Scientist: The target is a bacterial toxin of the BrnT family. The site in question combines strands, a helix near the end of the chain and adjoining loops.

The target sequence is: MIKFDWDPAKAASNLRKHGVSFEEAKSVFYDEFAIQFYDASHSSDEERFLMLGMSSGAHLLLVCHCERDSGGVIRIISARKATQHESSFYGQ

The starting binder, a nanobody, is: QVQLQESGGGLVQPGGSLRLSCAASGDVGTIAEMGWYRQSPGKQRELVATIRLNGRTNHVYSVKGRFTISRENAKNAWYLQMNSLKPEDTGVYYCHADSLLYDSSWGQGTQVTVSS

Predicted complex (target, then binder):
């Protein structure tokens, strides 16, 4: 069972700015075809990743996340719909 | 941004082989597709081969069976093995990286000359 965490203020801001809830964003982590990228530019004391995947709402999302509790918890930082270009990298 | 550096070009006789290398640095974790392009004198830059993060490759028809793109994840590098070279393969070869965040990057190019 995947455990998720996030800052409620960030979730509210993300919903206003991008129209994507973190509840929908967490569904991307159950997409067996999702692709994970490592974001070295924003990784210092906390490794940051980008997950490109299909949501429960049938949207292709880009979800920024990191790991907490020694990998036991995924912390969602932001989420938005993928651009057309980014969408071209998704799939088989 | 991603920075790219090519190596391995040179002068070779028809029927010979060369191996081009591309080394990537910077934000390499965002690279989703890597590739090689070439530009012959008087022509537009054209695609030669690509390799995706999942390892899937594509080669244009004119090089199939002769060129092979490959990657080495541990070194953030990819290669173009060029066999059975022909004079028409002469040109400047550029490595290319297409990234998730729309940060497409090009190398400076390496000259390949196929001549007697």
């Amino acid at each position: 069972m995947i455990k998720f965490d996030w800052d409620p203020a960030k979730a509210a801001s993300n919903l206003r700015k991008h129209g994507v809830s973190f509840e929908e964003a967490k569904s991307v982590f159950y997409d067996e075809f999702a692709i994970q990228f490592y974001d070295a530019s924003h990784s210092s004391d906390e490794e940051r990743f980008l997950m490109l995947g299909m949501s429960s709402g049938a949207h292709l999302l880009l979800v920024c996340h990191c790991e907490r509790d020694s990998g036991g918890v995924i912390r969602i930082i932001s989420a938005r719909k993928a651009t057309q270009h980014e969408s071209s990298f998704y799939g088989q | 941004q991603v920075q790219l550096q090519e190596s391995g070009g040179g002068l070779v006789q028809p029927g010979g082989s060369l191996r081009l290398s591309c080394a990537a640095s910077g934000d390499v974790g965002t690279i989703a597709e890597m590739g090689w392009y070439r530009q012959s004198p008087g022509k537009q830059r054209e695609l030669v081969a690509t390799i995706r993060l999942n390892g899937r490759t594509n080669h244009v028809y004119s090089v199939k069976g002769r060129f092979t793109i490959s990657r080495e994840n541990a070194k953030n590098a990819w290669y173009l093995q060029m066999n059975s070279l022909k004079p028409e393969d002469t040109g400047v070869y550029y490595c290319h990286a297409d990234s998730l965040l729309y940060d497409s990057s090009w190398g400076q190019g390496t000259q390949v000359t196929v001549s007697s």

Colleague: All structures and outcomes here are computed predictions, not measurements. Numbering runs sequentially along each chain, not by an antibody scheme. Each trial builds on the best design so far, the reference, and is compared with it.

Scientist: The binder first takes G29V in CDR1 and D98T in CDR3, two of its binding loops. The starting design has no reliable pose, so the old contacts are unknown. Might this variant bind more poorly?

Colleague: Yes, poorer binding is expected. It has no reliable pose either, so contacts cannot explain why. The start remains the reference.

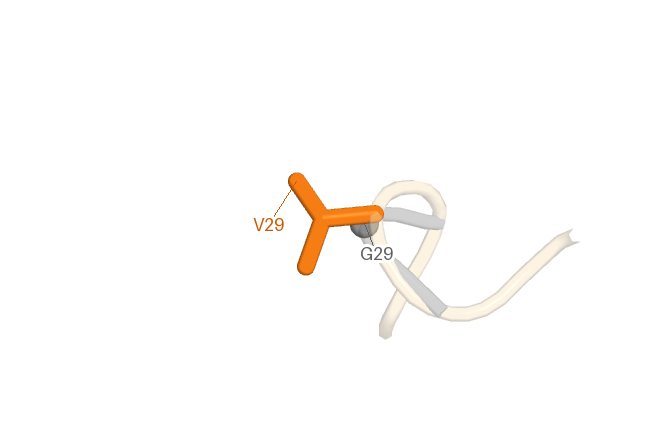
G29V, with the old binder laid onto the new pose: old side chains are gray, new ones orange and target residues blue, though none is close enough to draw here. Only one of the repeated predictions is pictured each time, with dashes for its possible hydrogen bonds; a bond that most other predictions lack is treated as absent in the text.

Scientist: Is A32P, at a CDR1 alanine with unknown contacts, bad news for binding?

Colleague: Yes, the prediction is bad news, and alanine stays. The binder still cannot be placed with confidence, which leaves the cause open.

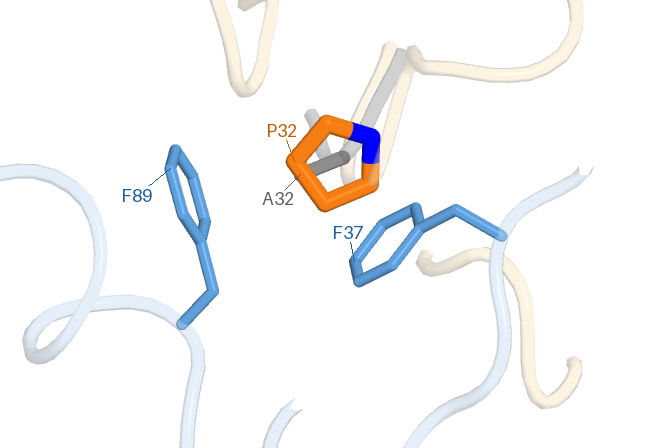
A32P beside the target's Phe37 and Phe89.

Scientist: Next come R56Y in CDR2 and D98E in CDR3, again with no known contacts beforehand. Choose a label: beneficial, detrimental or neutral.

Colleague: Beneficial, as modelled, and both enter the reference. A pose emerges with Tyr56 against the target's Gln92 and Glu98 against its Phe89. Glutamate's extra carbon may help it reach the ring, but either substitution could be responsible.

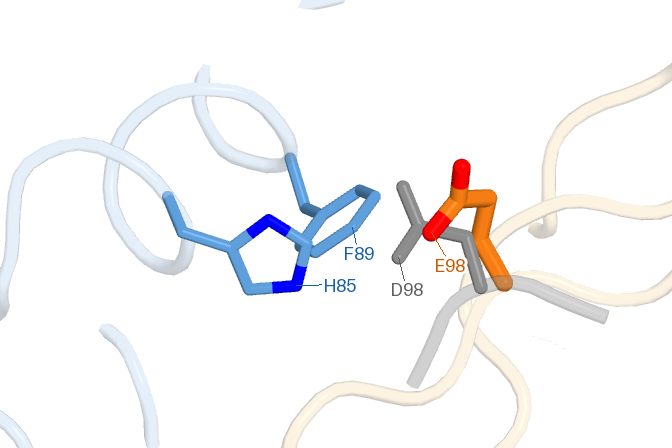
D98E beside the target's His85 and Phe89.

Scientist: The binder's Ile31 grazes the target's Phe37, while Arg52 hydrogen-bonds to the target's Ser88 backbone and rests on its Gln92. After I31L and R52E, does the binder attach better?

Colleague: No, it is predicted to attach far less well, so neither is kept. The pose becomes uncertain. Glutamate cannot donate a hydrogen bond as arginine does, a plausible cause, though I31L may contribute.

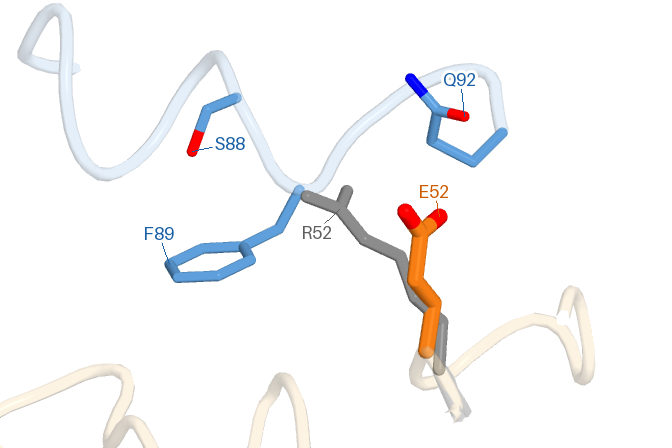
R52E laid onto the reference pose, with the target's Ser88, Phe89 and Gln92.

Scientist: The binder's Gly29 shares a backbone hydrogen bond with the target's Tyr38, and Leu101 lies against the target's Leu50. Is G29S with L101E a gain or a loss?

Colleague: Seemingly a large loss, with no dependable pose predicted, and the reference stands. Putting a charge against leucine is probably costly, and serine may also disturb the backbone pairing.

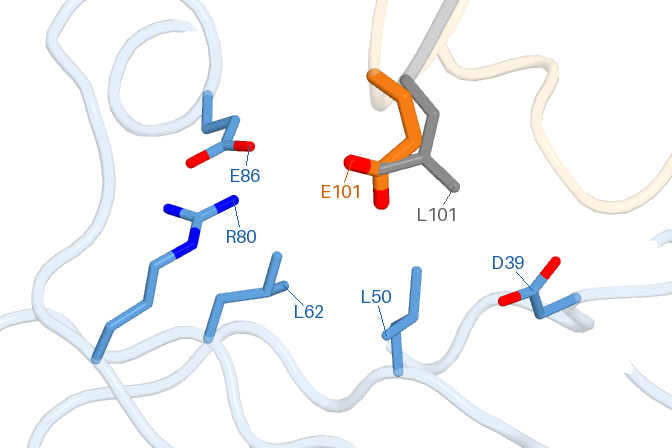
L101E laid onto the reference pose, with target residues including Leu50, Leu62 and Glu86.

Scientist: The binder's Ala32 now sits against the target's Phe37 and Phe89. Might A32P be expected to weaken binding in this setting?

Colleague: No, this variant should bind better, and it becomes the reference. Pro32 meets the same rings, perhaps fitting them more snugly while stiffening CDR1. The binder's Thr30 takes over from Gly29 in bonding to the target's Tyr38 backbone and also meets Phe37, while the binder's Asp27 and Tyr102 lose hydrogen bonds to the target's Ser41. The same substitution fares worse in the starting design, so its value depends on the rest of the binder.

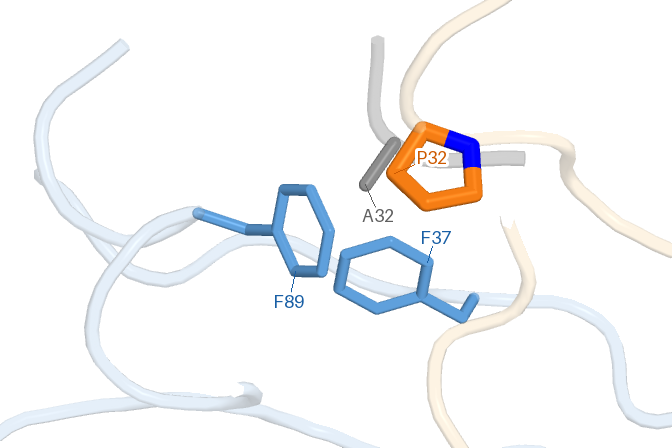
A32P with the target's Phe37 and Phe89.

Scientist: Leu53 in CDR2 only brushes the target's Ile35. Is L53N bad news?

Colleague: Yes, very bad news in the prediction, so leucine stays. No trustworthy pose remains. Light as the contact is, a polar amide probably suits this greasy patch of strand poorly.

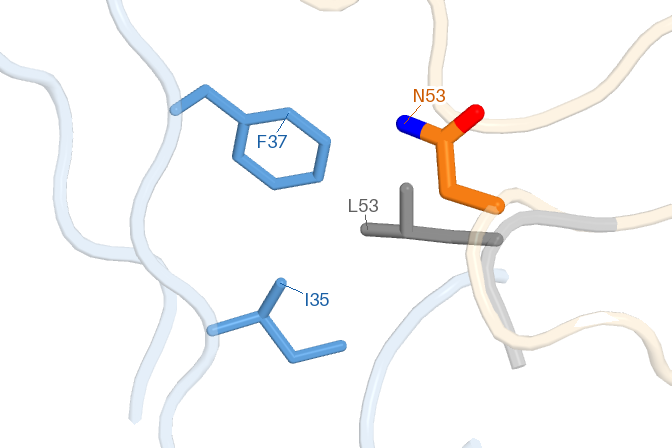
L53N beside the target's Ile35 and Phe37.

Scientist: Ser99 in CDR3 hydrogen-bonds through its backbone to the target's His85. Is S99H beneficial, detrimental or neutral?

Colleague: Beneficial, by prediction, and it is carried forward. The backbone bond persists, and the binder's Glu98 now also leans on His85. The histidine gains no contact of its own, so it may act by adjusting the loop.

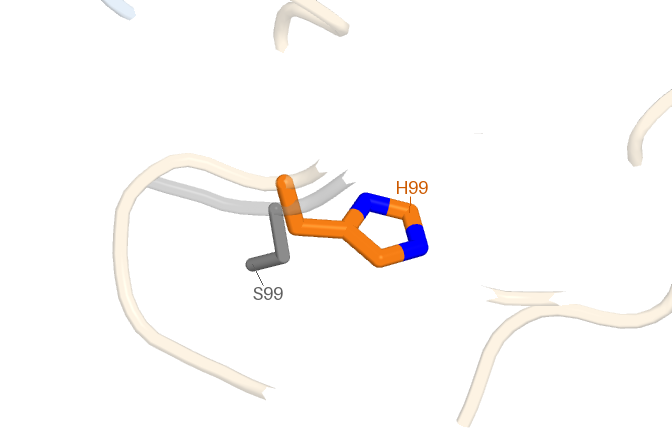
S99H, with no target residue near enough to draw.

Scientist: The binder's Glu98 touches the target's His85 and Phe89, and Leu100 nestles among the target's Phe37, Leu50, Glu86 and Phe89. Do E98P and L100F improve attachment?

Colleague: No, modelled attachment is far poorer, and both are dropped. The binder has no settled placement. Phenylalanine may be too bulky for that space, or proline may distort CDR3.

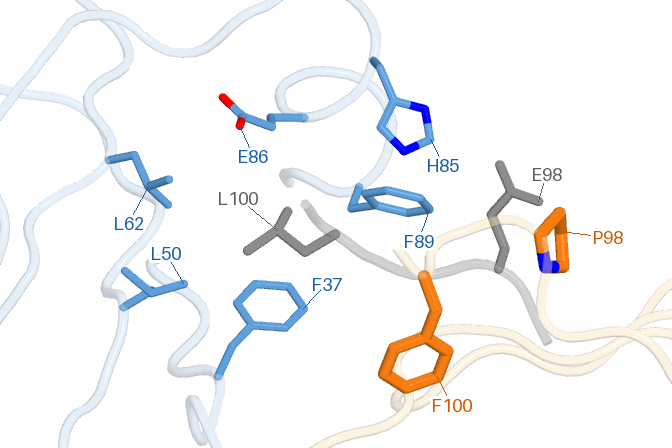
L100F and E98P laid onto the reference pose, with target residues including Phe37, Leu50, His85 and Phe89.

Scientist: The binder's Tyr56 has no consistent target contact at this point. Is Y56S a gain or a loss?

Colleague: Seemingly a wash in the prediction, and tyrosine stays. Serine just skims the target's Gln92, which suggests that the ring contributes little here.

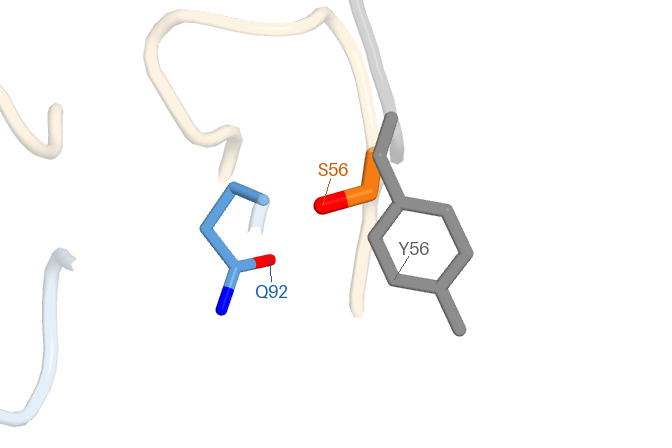
Y56S beside the target's Gln92.

Scientist: The binder's Leu53 now lightly touches both Ile35 and Phe37 of the target. Might the L53P variant bind more poorly?

Colleague: Yes, much poorer binding is expected, and it is set aside. Pro53 makes no lasting contact. The binder's Thr30 leaves Phe37, and the backbone bond with the target's Tyr38 returns to Gly29. Proline is nonpolar, but it probably lacks the reach for this patch and may bend CDR2.

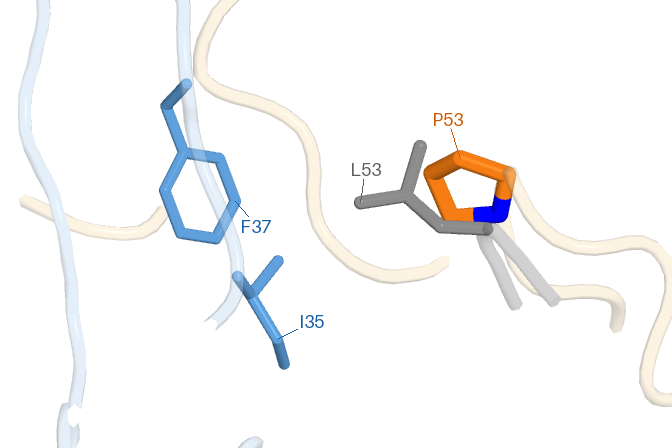
L53P beside the target's Ile35 and Phe37.

Scientist: In the reference, Thr30 rests on the target's Phe37 and bonds to its Tyr38 backbone, while Leu53 has those same light contacts. Is T30L with L53I bad news?

Colleague: No, it is predicted to be good news, and both join the reference. Ile53 sits fully against the target's Ile35 and Phe37, Leu30 lies on its Asp39, and the binder's Gly29 regains the Tyr38 bond. Meanwhile the binder's Glu98 leaves the target's His85, and Leu100 leaves the target's Phe89. Isoleucine branches nearer the backbone and may fit the patch better, but the credit cannot be divided.

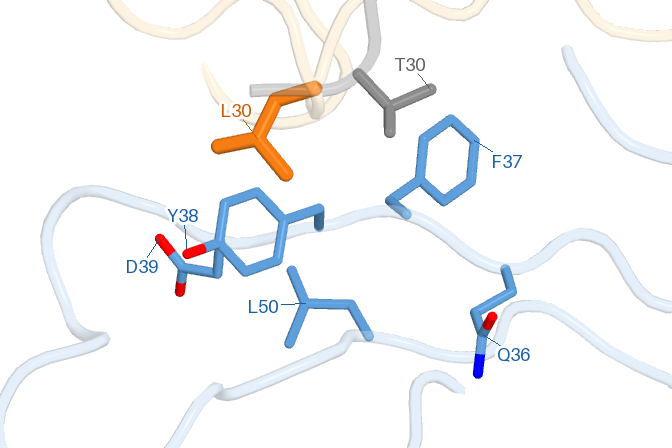
T30L with the target's Gln36, Phe37, Tyr38, Asp39 and Leu50.

Scientist: With the binder's Gly29 again paired to the target's Tyr38 backbone, which label fits G29A: beneficial, detrimental or neutral?

Colleague: Strongly detrimental, as computed, so glycine stays. Alanine touches Tyr38 but loses the hydrogen bond, and the binder's Ile53 comes off the target's Ile35. The pairing may need a close approach or a backbone shape that even a methyl group hinders.

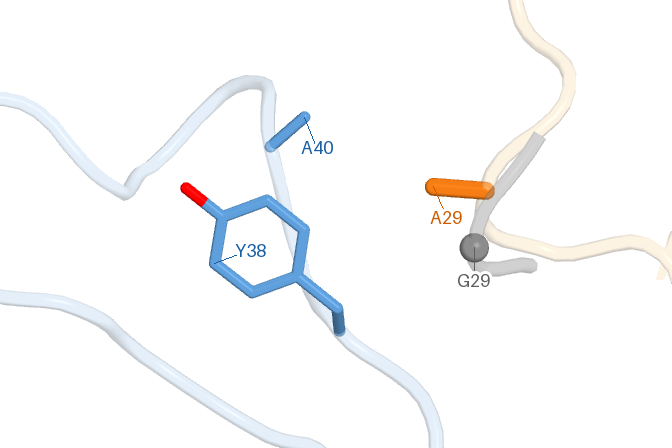
G29A beside the target's Tyr38 and Ala40.

Scientist: The binder's Tyr56 now grazes the target's Gln92. After Y56H, does the binder attach better?

Colleague: No, it should attach about as before, and the reference is unchanged. Histidine grazes Gln92 too, although the binder's Arg52 loses its bond to the target's Ser88 backbone. As with serine, position 56 looks tolerant.

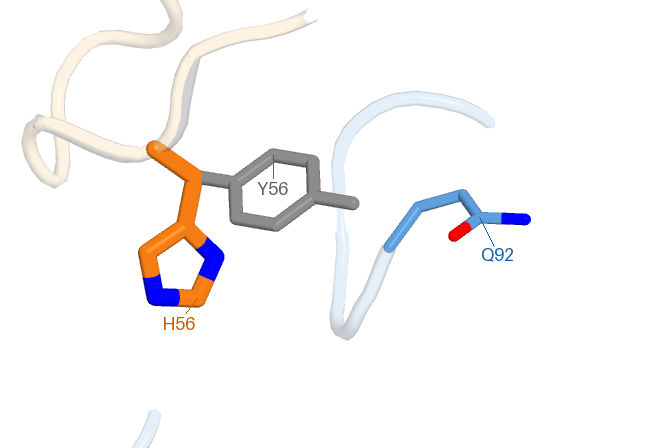
Y56H beside the target's Gln92.

Scientist: Leu30 in CDR1 lies against the target's Asp39. Is L30K a gain or a loss?

Colleague: A large predicted loss, so leucine is retained. Lysine might seem a natural partner for aspartate, yet no convincing pose survives. Perhaps the target's nearby Phe37 and Leu50 make this a poor place for a charge.

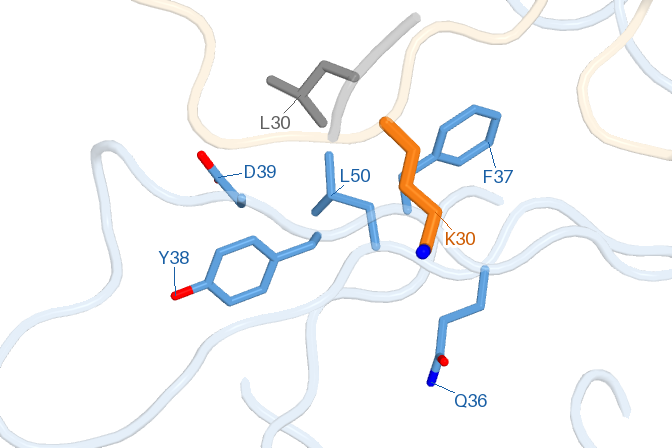
L30K laid onto the reference pose, with target residues including Phe37, Asp39 and Leu50.

Scientist: Glu33 in CDR1 brushes the target's Phe89, and Asn54 in CDR2 skims its Gly91 and Gln92. Might E33L with N54H weaken binding?

Colleague: Yes, weaker binding is expected, and neither is kept. Leu33 still only brushes Phe89, while His54 settles against Gln92. The binder's Arg52 loses its bond to the target's Ser88, and the binder's Asp27 comes near the target's Asp39. Repulsion between those acids may matter, since Y56H loses the same bond without evident cost.

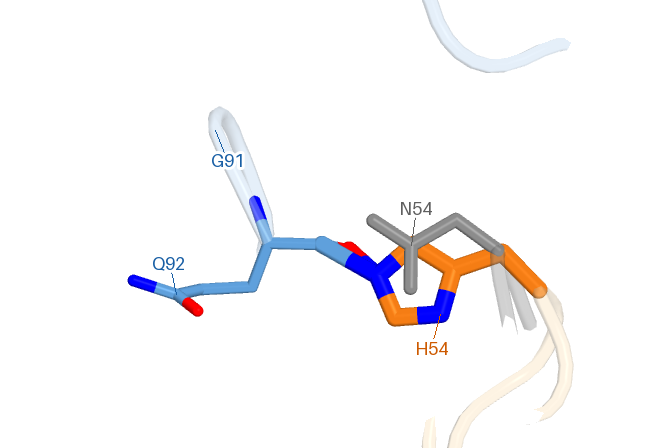
N54H beside the target's Gly91 and Gln92.

Scientist: In CDR3, Glu98 rests on the target's Phe89. Leu100 contacts the target's Phe37 and Glu86, and its backbone bonds to the target's His85. Is E98W with L100R bad news?

Colleague: Yes, the predicted drop is large, and the reference holds. The binder has no clear pose. Arginine would bring a charge into largely nonpolar surroundings, and tryptophan may crowd the helix; either could be the cause.

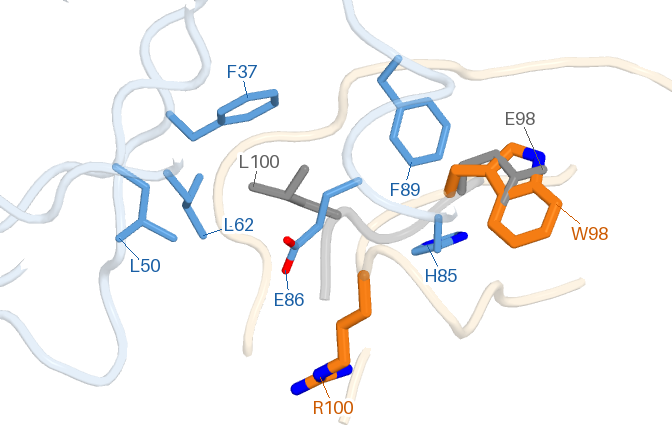
L100R and E98W laid onto the reference pose, with target residues including Phe37, His85, Glu86 and Phe89.

Scientist: G29I replaces the glycine paired with the target's Tyr38, and N54R the asparagine skimming its Gly91 and Gln92. Beneficial, detrimental or neutral?

Colleague: Severely detrimental in the prediction, and both are discarded. No reliable pose is found. Given the result with alanine, the bulkier isoleucine is a likely cause, though arginine's effect is not isolated.

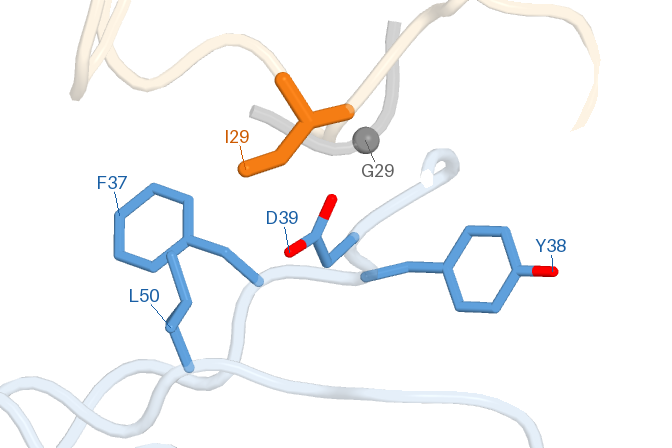
G29I with the target's Phe37, Tyr38, Asp39 and Leu50.

Scientist: The binder's Ile53 covers the target's Ile35 and Phe37, while Leu100 meets the target's Phe37, His85 and Glu86. After I53Y and L100N, is attachment better?

Colleague: No, it is expected to be far worse, and neither is adopted. The placement becomes uncertain. Tyrosine may be too large for the strand patch, and asparagine gives up leucine's nonpolar surface.

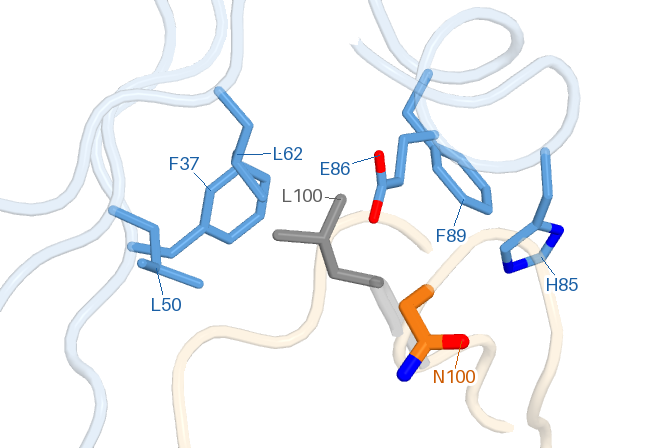
L100N laid onto the reference pose, with target residues including Phe37, Leu50, Glu86 and Phe89.

Scientist: Which design is best overall?

Colleague: The one carrying T30L, A32P, L53I, R56Y, D98E and S99H. It is predicted to bind far better than the start, with moderate confidence in its interface.

Its sequence is: QVQLQESGGGLVQPGGSLRLSCAASGDVGLIPEMGWYRQSPGKQRELVATIRINGYTNHVYSVKGRFTISRENAKNAWYLQMNSLKPEDTGVYYCHAEHLLYDSSWGQGTQVTVSS

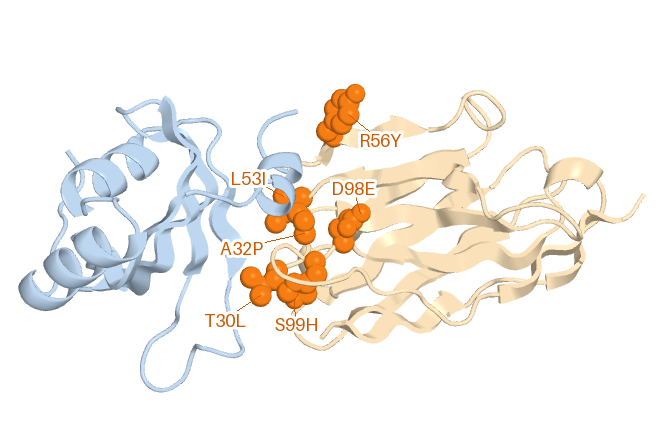
The whole final complex, with the target pale blue, the binder pale orange and side chains that differ from the start as orange spheres.

Scientist: What does this target want from a binder?

Colleague: The predictions favor moderately sized nonpolar side chains on its hydrophobic face. The binder's Pro32 meets the target's Phe37 and Phe89, Ile53 meets the target's Ile35 and Phe37, Leu100 its Phe37 and Glu86, and Leu101 its Leu50. Beside these, the binder's Leu30 rests on the target's Asp39, and Glu98 on its Phe89.

They also favor hydrogen bonds involving the backbone: a glycine at binder position 29 paired with the target's Tyr38, Arg52 reaching the backbone of the target's Ser88 and Gly91, and the backbone of His99 and Leu100 holding the target's His85. Binder position 56 is freer, accepting tyrosine, serine or histidine.

The clearest things to avoid in the binder, each seen alone, are even a small side chain at 29, lysine at 30, and asparagine or proline at 53. Paired substitutions argue less directly against acids at 52 or 101, proline or tryptophan at 98, tyrosine at 53, and aromatic, charged or polar replacements for Leu100.